# Reading a minibinder's interface with an excisionase family protein

The starting design is a 74-residue minibinder with two strands and two helices, and the model cannot place it on its target with any confidence. That target is an excisionase family DNA-binding protein from Actinotalea sp. M2MS4P-6, possibly just one domain of it.

Target sequence: MATSYNVVVDIGRVDPVTLDLDPLAEHHAVAAGTRYGTLELILTLPAEDLRQAASLGWSVVRAAGHEPQALTVMTTEDFDLRWGLEEPATITVREAANLLGVSPQAVRQRLDSGSLPGERRGRDWHLPRRVIVQLAGSPEVFSRQIRVRTFDDPSNAETAKRAPSQP

Starting binder: MKEEFYIVAPSPKHYKDEEFRRAQERRLIKALRLARRRLGDDYDVEVIIKGLEFGPEDREFLRELERKLEEVLR

Here is the predicted structure of the unmutated complex.
């Protein structure tokens, strides 16, 4: 019976603008930068055990033309737990107050009136994080910008320094 | 001065399958969360989707993805 594994492979200093992940698309590959200026490939693949997952991950990355520098392998479940990648589904009154920019008392009043969604579990309220984030709207004071870039303009040389032309 | 952070994803031809699109979205969110944990709060993020050929359907998907990724950083 195959199990889902995450395989993280540091491939060294690779230019993210020129990186082509299509050879690894069937493994749901993404690449992410590291603090050290290298890129890590994050693959998800089924395997019978840890050893097979490591061997498959190594092989597919080399077949895609990259030289693995380091390898980290674990089940997808263990990966999610160890690396703290799951956000809580619910938050506390204090956390909701911080996100909404109001007092905890205001949050409790809105929970009591039903104007905020929440569930009482014992003596504590639990609010759905996604709903509270949506209600908080866009932050006005700062942004960590996410820019989704495409490479659909082969003639733009200055943009090409960061977004090269199509293959 | 903030460090620039890159996330790279496969080209849009693989997104024709809705199951692939949803799975890849989860992988992108996972990569972003990992980067946030490793780099902290002082980074700018660029998501690079190479080789995209844009139709109206792809643009809506990309806008929705961008919005979801911004929520993760919040």
């Amino acid at each position: 019976m195959a199990t889902s594994y995450n395989v993280v492979v540091d491939i060294g200093r690779v230019d993210p603008v020129t990186l082509d992940l299509d050879p690894l698309a069937e493994h749901h590959a993404v690449a992410a930068g590291t603090r050290y200026g290298t890129l890590e490939l994050i693959l998800t693949l089924p395997a019978e055990d840890l050893r097979q997952a490591a061997s498959l991950g190594w092989s597919v990355v080399r077949a895609a033309g990259h030289e693995p520098q380091a390898l980290t392998v674990m089940t997808t479940e263990d990966f999610d737990l160890r690396w703290g990648l799951e956000e809580p589904a619910t938050i506390t009154v204090r956390e909701a107050a911080n996100l909404l920019g109001v007092s905890p008392q205001a949050v409790r009043q809105r929970l009591d009136s039903g104007s905020l969604p929440g569930e009482r579990r014992g003596r504590d309220w639990h609010l759905p994080r996604r709903v509270i984030v949506q209600l908080a709207g866009s932050p006005e004071v700062f942004s960590r910008q996410i820019r989704v870039r495409t490479f659909d303009d082969p003639s733009n040389a200055e943009t090409a320094k960061r977004a090269p032309s199509q293959p | 001065m903030k460090e620039e952070f890159y996330i790279v994803a496969p080209s849009p031809k693989h997104y024709k399958d809705e199951e692939f699109r949803r799975a890849q979205e989860r992988r992108l969110i996972k990569a972003l969360r990992l980067a946030r944990r490793r780099l902290g709060d002082d980074y700018d993020v660029e998501v690079i989707i190479k080789g995209l050929e844009f139709g109206p359907e792809d643009r809506e998907f990309l806008r929705e993805l961008e919005r979801k990724l911004e929520e993760v950083l919040r």

Every structure and every effect on binding here is computed by a structure prediction model, not measured. Each trial makes its swaps in the binder and is compared with the baseline, the best design so far.

## Trial 1

Q: What do Glu46Gln in the second strand and Glu70Ile in the second helix do?

A: Predicted binding stays about the same, and neither is kept. The baseline offers no reliable contacts for comparison. In the variant, Gln46 hydrogen-bonds to the target's Arg149 and Ile70 rests on its hydrophobic Phe142 and Ile146, plausible pairings that bring no gain.

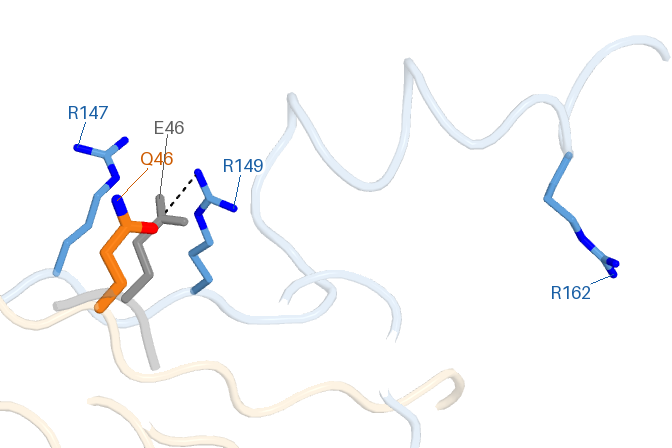
Glu46Gln near the target's Arg147, Arg149 and Arg162, with the old side chain gray, the new one orange and target residues blue. Only one of the repeated predictions is pictured each time, with dashes for its possible hydrogen bonds; the text goes by what most predictions agree on, which may be fewer bonds.

## Trial 2

Q: How does Arg27Lys in the first helix fare?

A: The design is more likely to bind, by the model, and becomes the baseline. Where the pose was uncertain, Lys27 now lies across the target's Val30 and Ile42 and hydrogen-bonds to its Thr44. Both side chains are positive, so lysine's slimmer tip may simply fit this spot better.

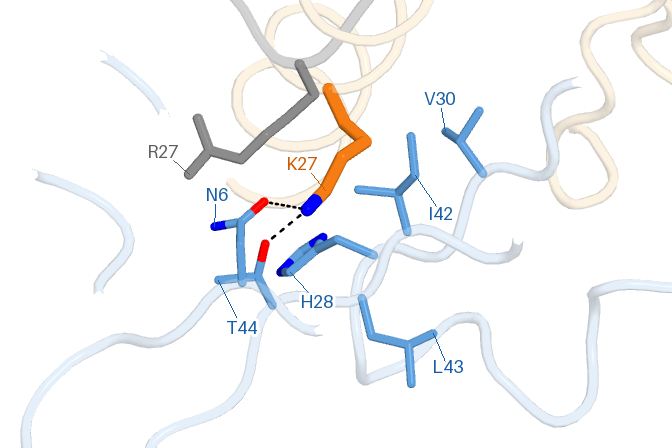
Arg27Lys among the target's His28, Val30, Ile42 and Thr44.

## Trial 3

Q: What comes of Ala31Leu in the first helix with Arg74Tyr at the chain's end?

A: The prediction hardly moves, so the baseline stands. Ala31 only grazes the target's Val30 and Ile42, while the larger leucine settles against both and Ala32. Tyr74, unlike the arginine, engages the target's Phe142 and Arg144 backbone. Losses elsewhere, including binder Lys13's salt bridge to target Asp22, may offset these gains.

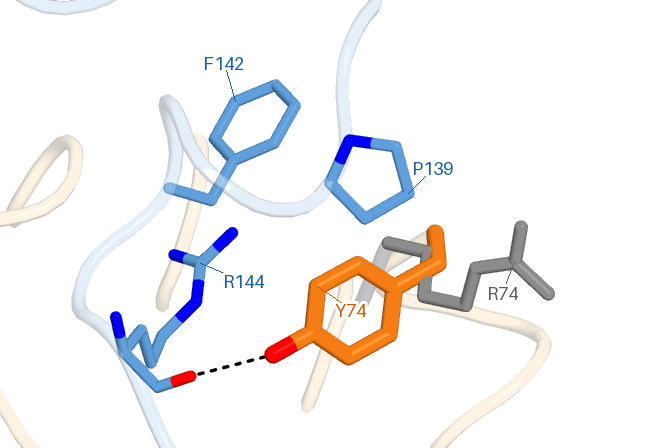
Arg74Tyr near the target's Pro139, Phe142 and Arg144, with the old binder laid onto the new pose.

## Trial 4

Q: What about Arg33Ser in the first helix and Arg59Ile in the second?

A: This is an equally good predicted binder, and the swaps are dropped. Ser33 still touches the target's Leu85 but loses the arginine's hydrogen bond to its backbone, which suggests that bond is dispensable. Position 59 makes no lasting contact with either side chain.

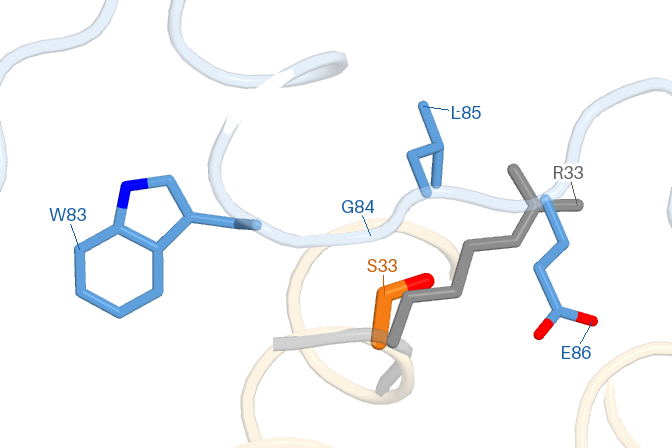
Arg33Ser beside the target's Trp83, Gly84 and Leu85, with the old binder laid onto the new pose.

## Trial 5

Q: How do Glu66Ala and Glu71Gly, both in the second helix, affect the design?

A: They leave it about as likely to bind, by the model, and are not kept. Ala66 touches the target's Val148, whereas Glu66 has no consistent partner in this baseline. Gly71 gives up a faint contact with target Arg130. Neither acid appears essential at this stage.

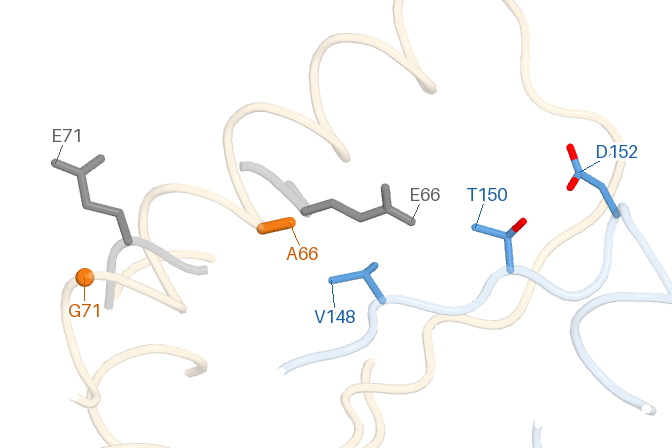
Glu66Ala and Glu71Gly, with the target's Val148, Thr150 and Asp152.

## Trial 6

Q: What follows from Ala35Arg in the first helix?

A: A poorer predicted binder results, so alanine stays. Ala35 has no stable contact with the target, yet with arginine the model can no longer settle on a pose. Contacts do not explain this, though a long, charged side chain might crowd the interface or disturb the binder's fold.

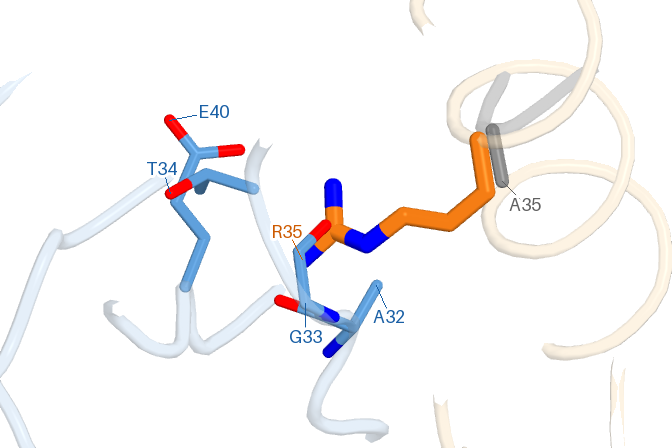
Ala35Arg near the target's Ala32, Gly33, Thr34 and Glu40, with the variant laid onto the earlier design's pose.

## Trial 7

Q: What is the effect of Arg36Lys, one position further along that helix?

A: The model sees no real difference, and Arg36 stays. The arginine has no regular partner on the target, while lysine brings its positive charge close to the target's Arg144. Like charges repel, but this pairing carries no evident cost.

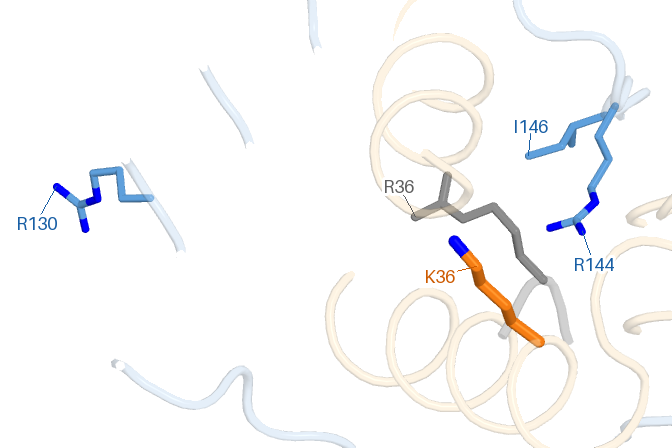
Arg36Lys near the target's Arg130, Arg144 and Ile146.

## Trial 8

Q: How does the design respond to Arg37Ala in the first helix and Asp41Phe in the following loop?

A: Its predicted binding is essentially unchanged, and both are set aside. Ala37 still meets the target's Trp83, but loses the arginine's hydrogen bond to that backbone and its contact with Gly84. Phe41 only brushes target Arg144, which Asp41 leans on. Neither original contact looks critical.

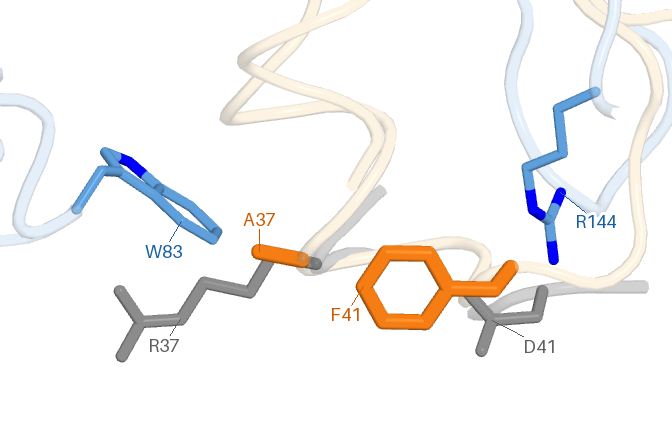
Asp41Phe and Arg37Ala with the target's Trp83 and Arg144, the old binder laid onto the new pose.

## Trial 9

Q: What happens with Arg36His in the first helix and Glu46Leu in the second strand?

A: The variant is no more or less likely to bind, by the model, so the baseline holds. His36 gains a hydrogen bond to the target's Arg144, while binder Asp41 loses touch with that residue. Leu46 lies against target Arg147 as well as Arg149, the glutamate's partner. The added contacts bring no net benefit.

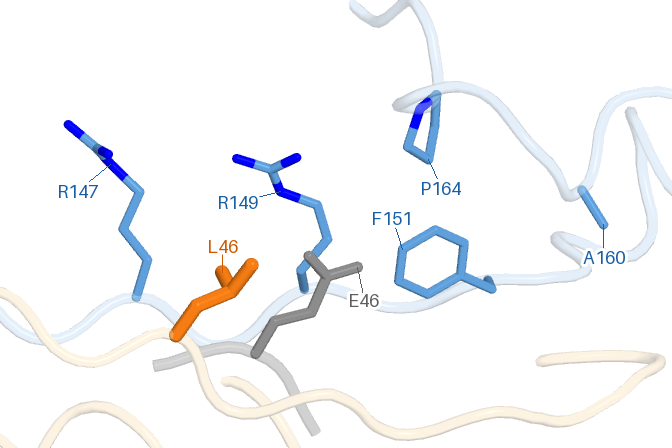
Glu46Leu near the target's Arg147, Arg149 and Phe151.

## Trial 10

Q: Where does Tyr43Arg in the second strand leave the design?

A: It is level with the baseline as a predicted binder, and the swap is dropped. Tyr43 just reaches the target's Arg35, and the new arginine finds no steady partner. Contacts elsewhere come and go, and position 43 seems peripheral.

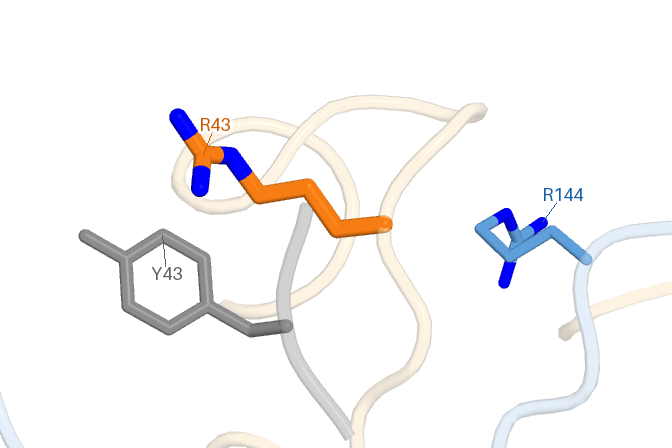
Tyr43Arg near the target's Arg144, with the old binder laid onto the new pose.

## Trial 11

Q: What do Gln24Val in the first helix and Leu52Lys in the loop after the second strand do?

A: Together they make a better predicted binder, and both carry forward. Val24 gives up the glutamine's contact with the target's His28 and its hydrogen bond to the Ala29 backbone. Lys52 skims target Asp152 and Asp153, where leucine has no settled contact, and binder Lys27 gains a hydrogen bond to the target's His27 backbone. Attraction to the two acids may help, but the contacts explain little and neither swap is tested alone.

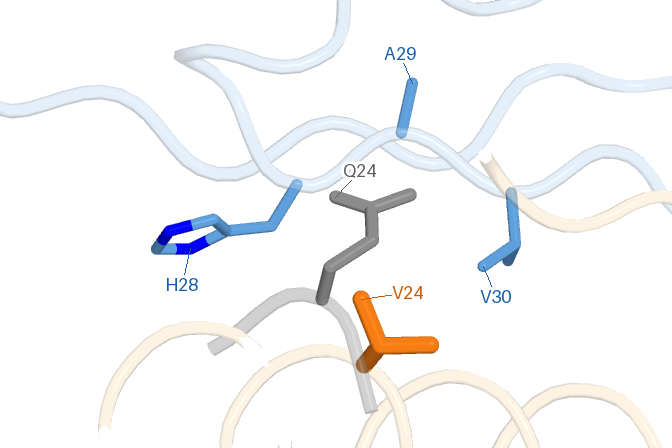
Gln24Val beside the target's His28, Ala29 and Val30.

## Trial 12

Q: How do Ala9Ile in the first strand and Lys50Val in the second fare?

A: By the model, this variant is more likely to bind, and it takes over as the baseline. Ile9 rests on the target's Val30, whereas alanine only grazes Leu21. Lys50 hydrogen-bonds to the target's Val17 backbone and touches Phe151, while Val50 nestles against Val17, Leu19 and Asp20. Both new side chains are branched, favor strands and meet hydrophobic partners, which may explain their joint gain.

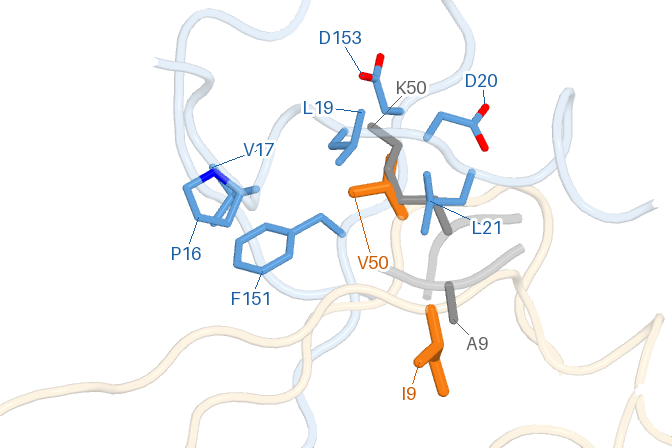
Lys50Val and Ala9Ile, with the target's Val17, Leu19, Asp20, Leu21 and Phe151.

## Trial 13

Q: What comes of Ile7Val in the first strand with Gly51Arg just past the second?

A: The design is far less likely to bind, by the model, and both are discarded. Position 7 makes only light contact, near the target's Val30 and Ala31, before and after. Gly51's backbone hydrogen bonds to target Phe151 and Asp153 disappear, with Arg51 scarcely reaching Phe151. The pose shifts, and binder Ile9 leaves target Val30. Glycine may allow a backbone shape that arginine resists, although Val7 cannot be ruled out as a cause.

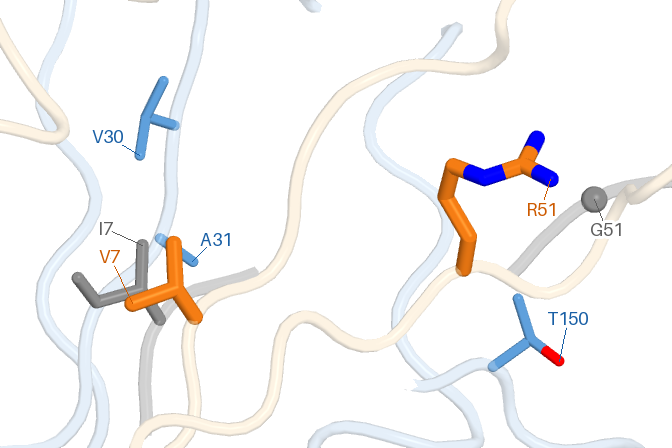
Gly51Arg and Ile7Val with the target's Val30, Ala31 and Thr150, the old binder laid onto the new pose.

## Trial 14

Q: What does Ala23Asn in the first helix change?

A: Predicted binding holds steady, so the baseline keeps alanine. Asn23 retains the contact with the target's His28 and adds a hydrogen bond through its amide. Elsewhere, binder Asp41 loses its salt bridge to target Arg144, so gains and losses may cancel.

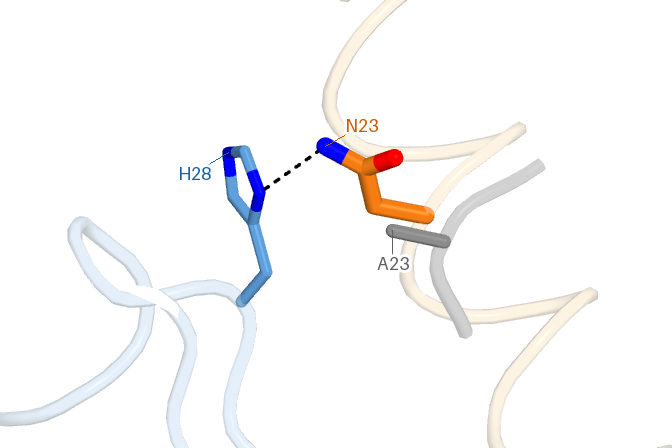
Ala23Asn beside the target's His28.

## Trial 15

Q: How does Phe54Asn, in the loop before the second helix, turn out?

A: The variant is a poorer predicted binder, and phenylalanine stays. Its ring covers the target's Thr150 and Asp152, while the smaller, polar asparagine keeps neither contact. Distant contacts also go, including binder Val24's with target Val30, so the ring may help seat the whole binder.

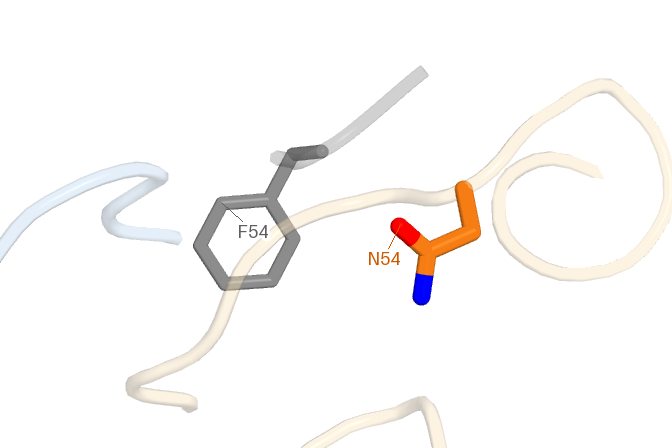
Phe54Asn, with the old binder laid onto the new pose and no target residue close enough to be drawn.

## Trial 16

Q: What happens when Ala23Asn is paired with Glu46Met in the second strand?

A: This design is more likely to bind, by the model, and both swaps are kept. Asn23 again hydrogen-bonds to the target's His28. Met46 lies against target Arg149, replacing the glutamate's salt bridge. Since Asn23 alone makes no difference, methionine appears to tip the balance, at least in its company. Glutamine and leucine here bring no gain in other combinations, so removing the charge seems insufficient. Methionine's long, flexible chain may fit the arginine better.

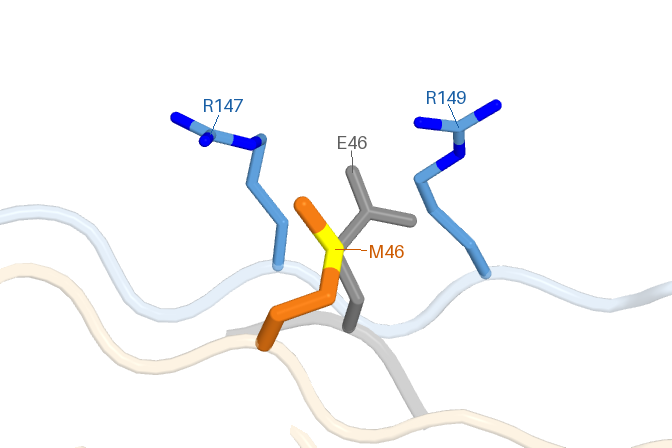
Glu46Met beside the target's Arg147 and Arg149.

## The best design and what the target wants

The best design carries Ala9Ile, Ala23Asn, Gln24Val, Arg27Lys, Glu46Met, Lys50Val and Leu52Lys. It is a far better predicted binder than the start, and the model is confident of its interface.

Final binder: MKEEFYIVIPSPKHYKDEEFRRNVERKLIKALRLARRRLGDDYDVMVIIVGKEFGPEDREFLRELERKLEEVLR

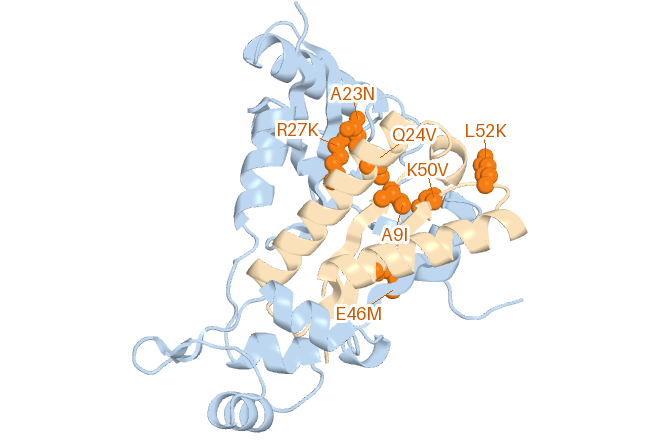
The whole final complex, with the target pale blue, the binder pale orange and side chains that differ from the start as orange spheres.

The predictions favor a binder that pairs backbones with two target strands. Binder Tyr6 and Val8 hydrogen-bond to target Gly33 and Ala31, while binder Val45, Val47, Ile49 and Gly51 run along the target from Gln145 to Asp153. Around this frame they favor hydrophobic side chains: binder Val8, Ile48 and Val50 on the target's patch of Pro16, Val17 and Leu19, binder Ile9 and Val24 on target Val30, and the second helix's leucines on target Phe142, Ile146, Val148 and Thr150.

The model also prefers lysine at binder position 27, reaching target Thr44, and a bulky ring at 54, over target Thr150. Methionine at 46 against target Arg149 is favored alongside asparagine at 23. Swaps tried at binder positions 33, 36, 37, 41 and 43 offer little.

The predictions argue against arginine at 35, asparagine at 54, and the pairing of Arg51 with Val7, which leaves glycine the safer choice at 51.